Designing an antibody Fv against a Synechococcus DUF3764 protein

This site on a DUF3764 domain-containing protein from an unclassified Synechococcus posed a problem of mixed chemistry. Its nonpolar side chains lay among glutamates, a lysine and an arginine, so a binder had to cover greasy patches without burying unpaired charges. All structures were computed, and each effect on binding reflects a prediction model's assessment of the interface, not a measurement.

Target sequence: MLTHIVTFDLAVPYSQWLEGFDAHAAKRTEFGITTVFRGKAADADDKVCVILQAEPGVLERFMEASAEAMKDAGHKPETTQVKVYTA

Starting Fv, numbered sequentially along each chain: VH: DVQLQESGPSLVKPSQTLSLTCSVTGDSSNSNAWSWIRKFPGNRLEYMGYVQDKDNIYYNPSLKSRISITRDTSKNQYYLDLNSVTTEDTATYYCANIALQYWGQGTLVTVSA VL: DIVLTQSPATLSVTPGNSVSLSCRASQSVDFYLHWYQQKSHESPRLLIKAASTRDSGIPSRFSGSGSGTDFTLSINSVETEDFGMYFCQQAKSPTTTFGGGTKLEIK

Predicted complex (target, then binder):
Amino acid sequence: MLTHIVTFDLAVPYSQWLEGFDAHAAKRTEFGITTVFRGKAADADDKVCVILQAEPGVLERFMEASAEAMKDAGHKPETTQVKVYTA
Amino acid sequence: DVQLQESGPSLVKPSQTLSLTCSVTGDSSNSNAWSWIRKFPGNRLEYMGYVQDKDNIYYNPSLKSRISITRDTSKNQYYLDLNSVTTEDTATYYCANIALQYWGQGTLVTVSA
Amino acid sequence: DIVLTQSPATLSVTPGNSVSLSCRASQSVDFYLHWYQQKSHESPRLLIKAASTRDSGIPSRFSGSGSGTDFTLSINSVETEDFGMYFCQQAKSPTTTFGGGTKLEIK
């Protein structure tokens, strides 16, 4: 199980992004991805942090399969940063 | 824990479709995406693809024109169809979860005239 | 596709001795590299995930190291139940690939 800290900027309001993210919750969980945290920067509405747990490679597969949905949800893909941790 | 079991014919003739079923039992609460993998004679393993739902299916490009992976959620079963088989498709076929942690026992399929 | 090259193809060892198995990737897979054991007539068994993390229930004599393109599975004090095939697998790309395997056999 790896913990992924993912940050990115939004091209849409946070509330719009959040609605789309939460609408995908069941699909993420069924693919083996656990959402530990989702939120925005305390001082910016367009900077997102999500913390996700999955077995190695699983998140990457899900992100590729969800690329259109993420684009439609307002991700700025060039701003994406991922840091990965193990226990 | 989850248990996976492959089933289907052990012998298929060239040019026919190889059809296998993966039956999943046990705790599947965090696993609803299932992979197919095959092992050729000589110990070469090949990832074939996975299915989650109609909007999330992946096929290995080497198989893309011949492979179909589908699911029946009411039966908790997952299916592999490989069209137009040749003797080069002789292998042991496994189903596994997306993270490849849980594997079925495998089923040997021989493609022979 | 990312090619994984395992070496040696066969490794003969006397039980009690230690061995190292190599897996080299054709491009960086970061640490998304797994190791499997497969004995005759059995399914693959996950040993090491993410280069260095043992899966649940795997004995501590198994360890993994490396990142990027060069990875090693080490077996300290090989036991008779350890003989069989060992495969590496990369999970960096959607088309996951496996190495050709190393056969660990009794000397």

At the start, the heavy chain covered target Lys27, Glu30, Phe31, Val58 and Arg61. The light chain met target Leu2, Pro56, Glu60, Glu64 and Val84, and both chains reached target Glu55.

The first candidate had serine in place of heavy-chain Lys54, which made no lasting contact, and valine in place of light-chain Ala91, which grazed target Pro56 and Gly57. It was predicted to boost binding and became the current lead. Ser54 stayed clear while Val91 rested against target Gly57, so better packing may have contributed.

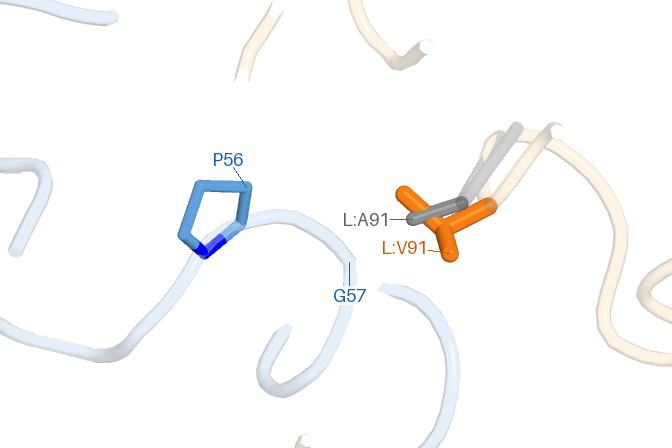
Valine in place of light-chain Ala91 near target Pro56 and Gly57, with the old side chain gray, the new one orange and target residues blue. The close-ups each come from a single predicted structure, whose polar contacts are dashed; the text follows the consensus of the predictions, so the two can differ.

Next came leucine in place of heavy-chain Ala99, which lay against target Glu55, and methionine in place of light-chain Val91, the neighbor of target Gly57. The pair was predicted to be severely damaging. No reliable binding arrangement emerged; either larger side chain may have crowded the target loop.

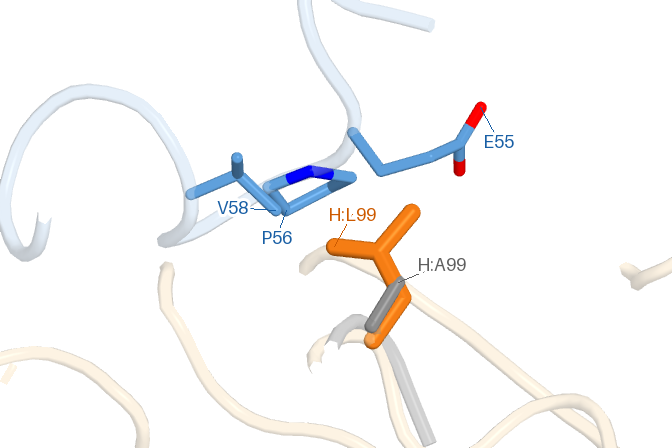
Leucine in place of heavy-chain Ala99, overlaid on the earlier pose near target Glu55, Pro56 and Val58.

Glutamate in place of light-chain Pro94, which contacted target Glu64, was tried alone. It was predicted to diminish binding sharply, and the Fv could not be placed with confidence. In this background, adding an acid near target Glu64 or losing proline's rigidity may have been costly.

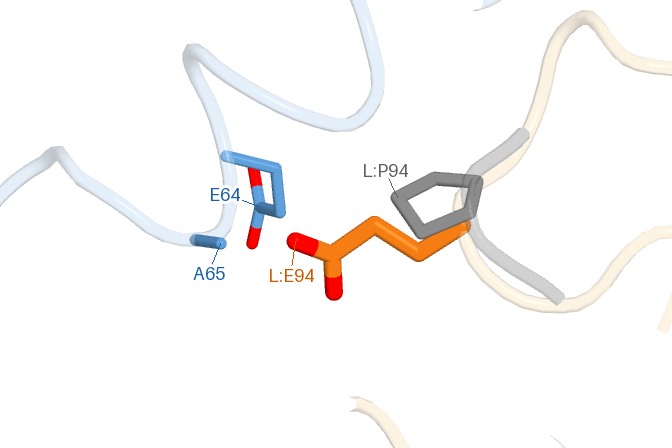
Glutamate in place of light-chain Pro94, overlaid on the earlier pose near target Glu64 and Ala65.

Another candidate combined lysine in place of heavy-chain Tyr50, which lay against target Phe31 and Arg61, with isoleucine in place of light-chain Val91, beside target Gly57. It was predicted to be highly damaging. Its pose was uncertain, but exchanging an aromatic ring for a positive charge near an arginine was a plausible liability.

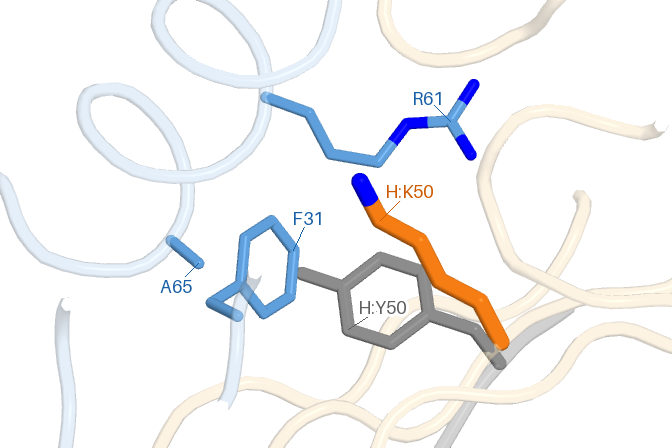
Lysine in place of heavy-chain Tyr50, overlaid on the earlier pose near target Phe31, Arg61 and Ala65.

Histidine in place of heavy-chain Gln52 was paired with tryptophan in place of heavy-chain Ile98. The glutamine had touched target Lys27 and Phe31 and hydrogen-bonded to the lysine's backbone; the isoleucine had contacted target Phe31, Val58 and Arg61. The substitutions were predicted to diminish binding. With no dependable pose, a poor fit of either ring remained conjecture.

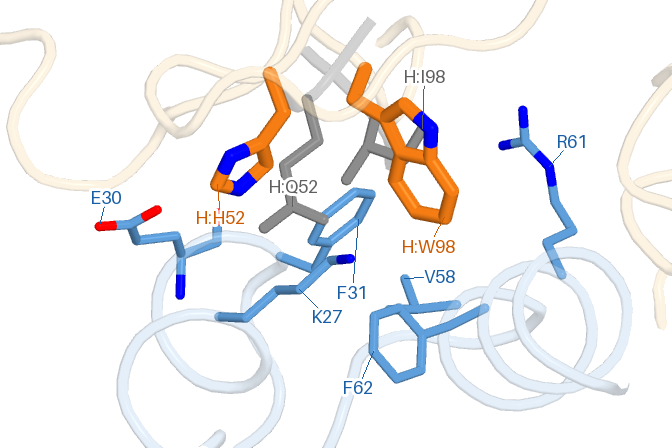
Histidine and tryptophan in place of heavy-chain Gln52 and Ile98, with target Lys27, Phe31, Val58 and Arg61.

Glycine was then put in place of heavy-chain Asn32, which leaned on target Glu30 and shared a backbone hydrogen bond with it. This was predicted to be advantageous and was kept. Gly32 only brushed that glutamate, so contacts did not explain the gain, though glycine may have eased backbone strain.

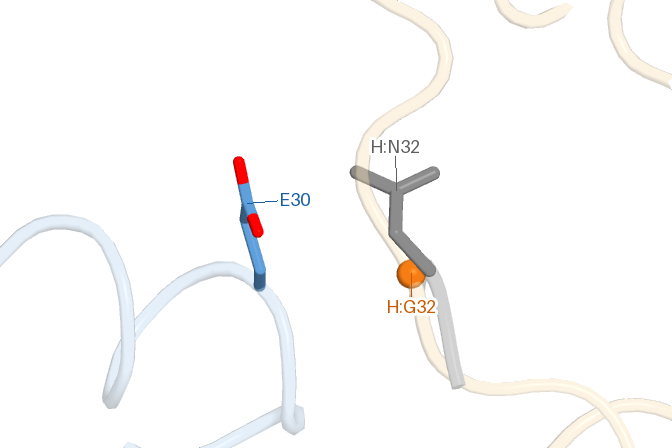
Glycine in place of heavy-chain Asn32, beside target Glu30.

The next candidate had leucine in place of heavy-chain Gln52, which still touched target Lys27 and Phe31 and bonded to the lysine's backbone. It was predicted to diminish binding greatly and gave no trustworthy pose. Leucine's branched, nonpolar bulk may have suited this partly polar spot poorly.

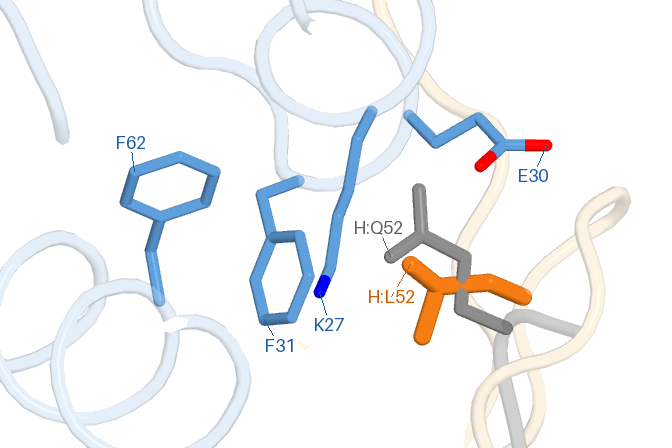
Leucine in place of heavy-chain Gln52, with target Lys27, Glu30, Phe31 and Phe62.

Proline in place of heavy-chain Gly32 came with aspartate in place of heavy-chain Tyr58. The old residues had lightly touched target Glu30 and Arg61, respectively. The combination was predicted to be severely damaging, and its contacts could not be established. Proline's restricted backbone or the loss of the tyrosine ring could have been responsible.

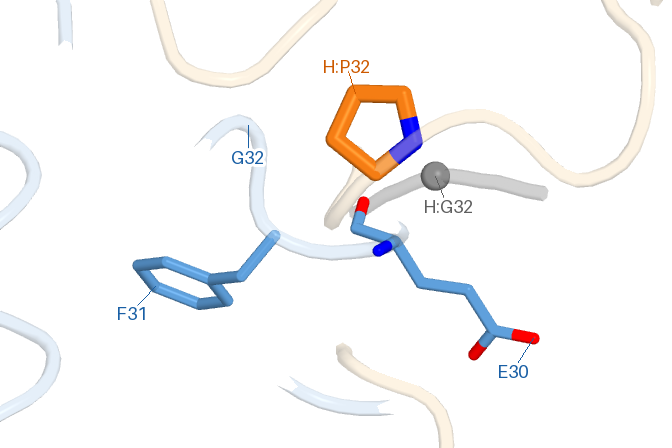
Proline in place of heavy-chain Gly32, overlaid on the earlier pose near target Glu30, Phe31 and Gly32.

Arginine in place of light-chain Lys49, a framework residue salt-bridged to target Glu55, accompanied asparagine in place of light-chain Thr53, which had no regular partner. This was predicted to be damaging. Arg49 kept the bridge and Asn53 skimmed target Thr86, but light-chain Tyr32 lost its packing against target Gly57, suggesting a shift in the light chain's seating.

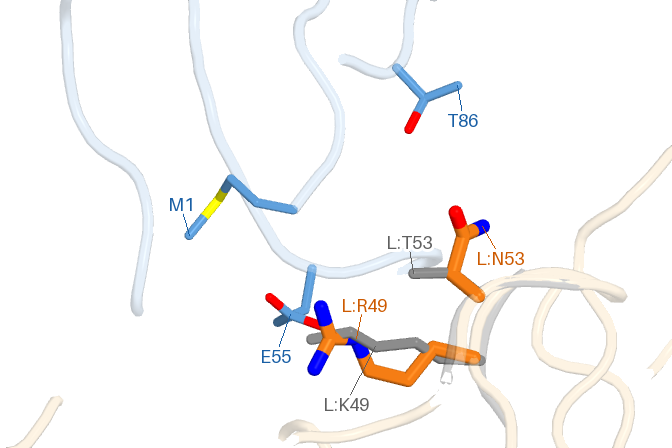
Arginine and asparagine in place of light-chain Lys49 and Thr53, with target Met1, Glu55 and Thr86.

A further candidate had phenylalanine in place of heavy-chain Leu100, which made no persistent contact, and lysine in place of light-chain Ser93, which grazed target Arg61. It was predicted to boost binding and became the current lead. Phe100 settled against that arginine, while Lys93 remained marginal. Aromatic rings pair well with arginine, a possible explanation, although neither substitution was tested alone.

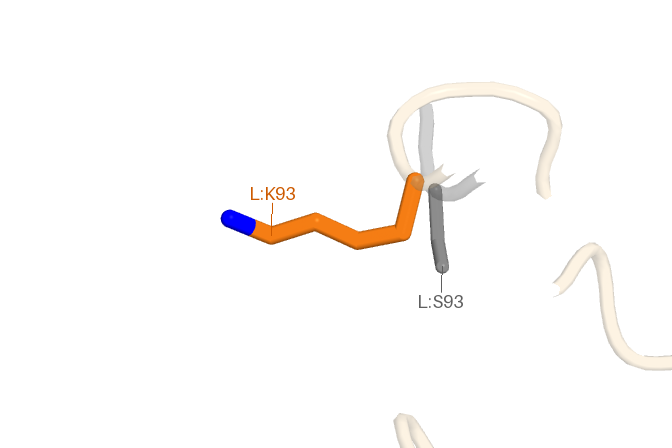
Lysine in place of light-chain Ser93, with no target residue near enough to draw.

Glutamine in place of heavy-chain Asn30, which brushed target Glu30 and Gly32, was tried with tyrosine in place of heavy-chain Phe100, the partner of target Arg61. Together they were predicted to diminish binding sharply. No reliable pose showed whether the extra hydroxyl or the longer amide was at fault.

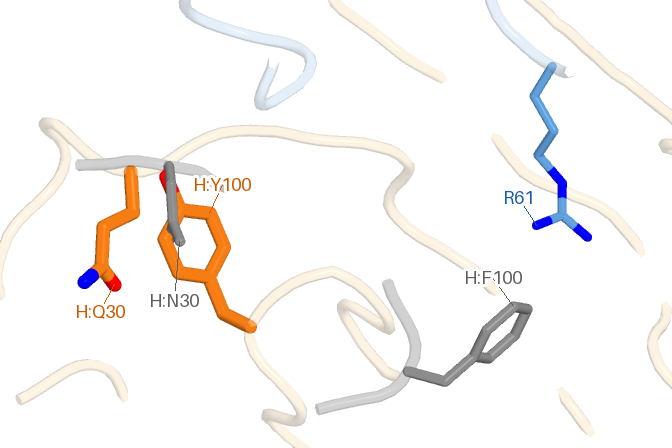
Tyrosine and glutamine in place of heavy-chain Phe100 and Asn30, overlaid on the earlier pose with target Arg61.

Aspartate in place of heavy-chain Asn56 was combined with tyrosine in place of heavy-chain Ile98. The asparagine had skimmed target Lys27, Phe31, Phe62 and Ala65, and the isoleucine had rested on target Phe31, Val58 and Arg61. The pair was predicted to be advantageous and was carried forward. Asp56 formed a salt bridge with target Lys27 and packed against target Phe31. Tyr98 kept the isoleucine's contacts and hydrogen-bonded to the target Phe62 backbone and, through its own backbone, to target Arg61. Nearby, heavy-chain Ala33 took over from heavy-chain Gly32 in backbone bonding to target Glu30, and heavy-chain Gln52 lost its bond to target Lys27. Either new residue may have helped by joining polar bonding to packing.

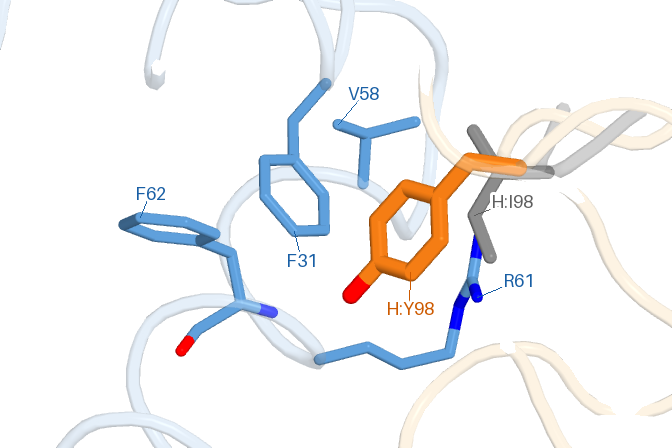
Tyrosine in place of heavy-chain Ile98, among target Phe31, Val58, Arg61 and Phe62.

Then came alanine in place of heavy-chain Gln52 and glutamate in place of light-chain Pro94. The glutamine now touched target Lys27, Glu30 and Phe31 and hydrogen-bonded to the glutamate; the proline lay against target Glu64 and Ala65. The candidate was predicted to boost binding and became the current lead. Ala52 retained target Phe31, while Glu94 touched target Ala65 and bonded through its backbone to target Glu64. The backbones of heavy-chain Gly32 and Ser54 gained bonds to target Glu30, although heavy-chain Asp53 came close to that like charge and lost its bridge to target Lys27. The small alanine may have let the loop reseat. Since Glu94 alone had been predicted to be severely damaging, its effect apparently depended on its surroundings.

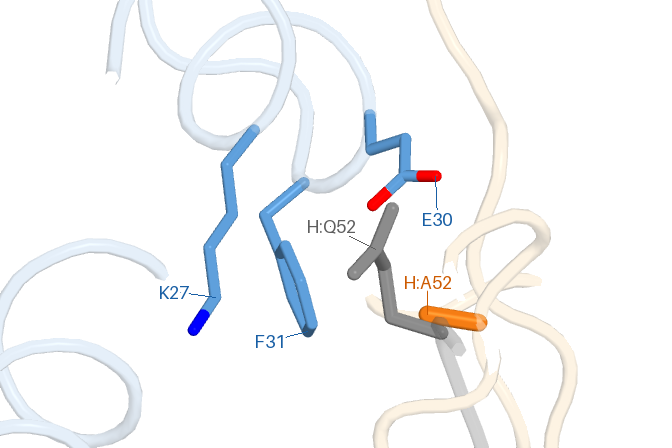
Alanine in place of heavy-chain Gln52, with target Lys27, Glu30 and Phe31.

Alanine in place of heavy-chain Asp53, the acid near target Glu30, was paired with isoleucine in place of light-chain Ala50, which sat against target Pro56. This was predicted to be highly damaging. Ala53 packed against target Glu30 and made a backbone bond to it. Ile50 reached target Leu2 as well as Pro56, but light-chain Phe31 lost contact with that leucine. Displacement of the ring may have outweighed any relief of repulsion.

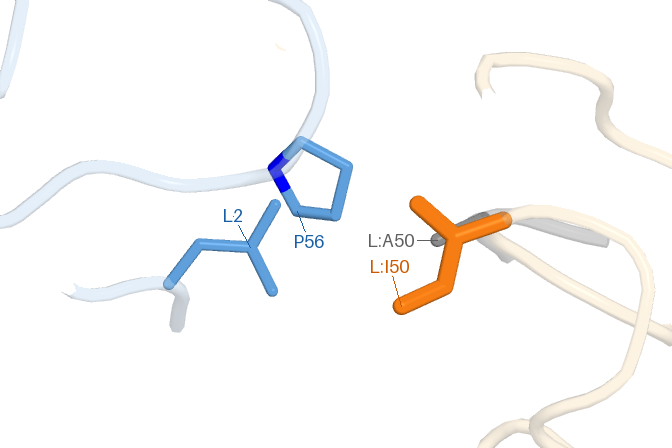
Isoleucine in place of light-chain Ala50, beside target Leu2 and Pro56.

Glycine in place of heavy-chain Ser31, which grazed target Thr29 and Glu30, came with leucine in place of heavy-chain Tyr98, which engaged target Phe31, Val58, Arg61 and Phe62. The substitutions were predicted to diminish binding. Gly31 stayed peripheral, and Leu98 kept only the packing against target Phe31 and the backbone bond to target Arg61. Leucine probably lacked the reach to fill this site.

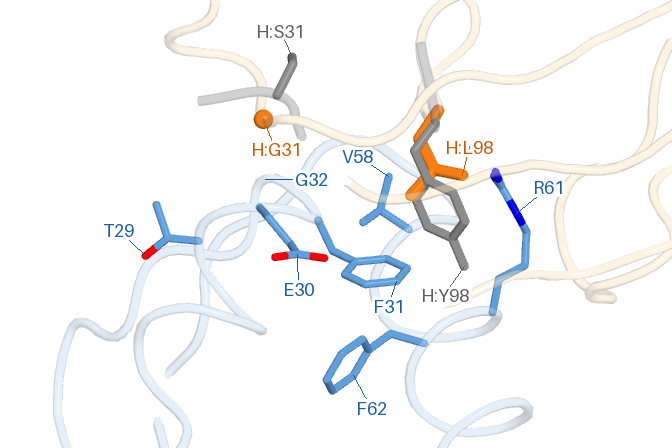
Leucine and glycine in place of heavy-chain Tyr98 and Ser31, with target Glu30, Phe31, Val58, Arg61 and Phe62.

Valine was tried in place of light-chain Thr96, which had no consistent target contact. It was predicted to be advantageous and was retained. Val96 packed against target Arg61, and the light-chain Val91 backbone gained a bond to the same arginine, while heavy-chain Phe100 lost its packing there. A methyl group likely suited the arginine's hydrocarbon stem better than a hydroxyl had.

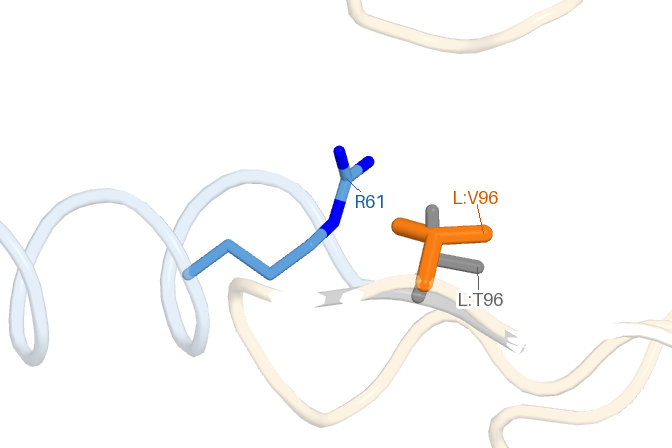
Valine in place of light-chain Thr96, beside target Arg61.

Phenylalanine in place of light-chain Lys93 was combined with proline in place of light-chain Glu94. The lysine had brushed target Arg61 and Glu64; the glutamate had packed against target Glu64 and Ala65, with a backbone bond to the former despite their like charges. The pair was predicted to be damaging. Phe93 only grazed target Arg61, and Pro94 touched target Glu64 without the bond. Proline's lack of a backbone NH may have mattered in this background, but the phenylalanine could also have contributed.

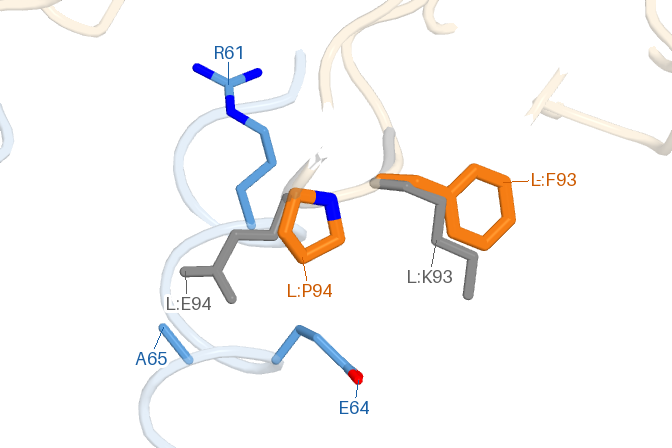
Proline and phenylalanine in place of light-chain Glu94 and Lys93, with target Arg61, Glu64 and Ala65.

The best design overall was the candidate that introduced light-chain Val96, and it was predicted to bind far better than the start. It carried heavy-chain Gly32, Ala52, Ser54, Asp56, Tyr98 and Phe100, and light-chain Val91, Lys93, Glu94 and Val96.

Final sequence: VH: DVQLQESGPSLVKPSQTLSLTCSVTGDSSNSGAWSWIRKFPGNRLEYMGYVADSDDIYYNPSLKSRISITRDTSKNQYYLDLNSVTTEDTATYYCANYAFQYWGQGTLVTVSA VL: DIVLTQSPATLSVTPGNSVSLSCRASQSVDFYLHWYQQKSHESPRLLIKAASTRDSGIPSRFSGSGSGTDFTLSINSVETEDFGMYFCQQVKKETVTFGGGTKLEIK

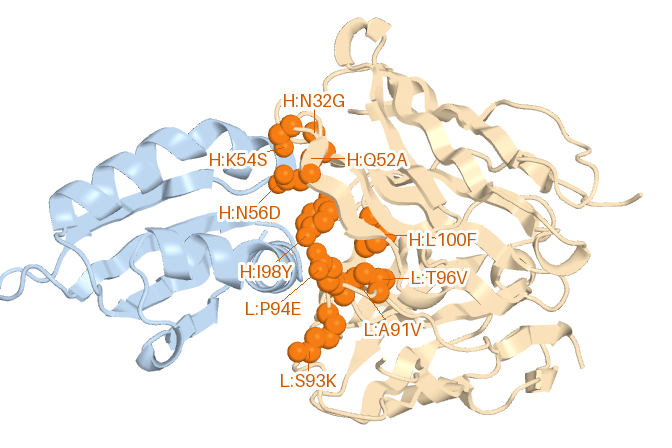
The whole final complex, with the target pale blue, the binder pale orange and side chains that differ from the start as orange spheres.

The predictions favored a binder that surrounded target Phe31 and Arg61 with aromatic and compact nonpolar groups: tyrosines at heavy-chain 50 and 98, and valines at light-chain 91 and 96. Near target Glu30 they favored small residues at heavy-chain 32, 52 and 54, with much of the bonding done by backbone. Salt bridges joined heavy-chain Asp56 to target Lys27 and light-chain Lys49 to target Glu55, while the rings of light-chain Phe31, Tyr32 and His34 covered target Leu2, Val84 and Pro56.

They disfavored leucine at heavy-chain 52 and accepted glutamate at light-chain 94 only alongside other changes. Less certainly, because the substitutions came in pairs, they argued against added bulk at heavy-chain 99 and light-chain 49, 50 and 91, and against heavy-chain Pro32, Lys50, Trp98, Leu98 and Tyr100.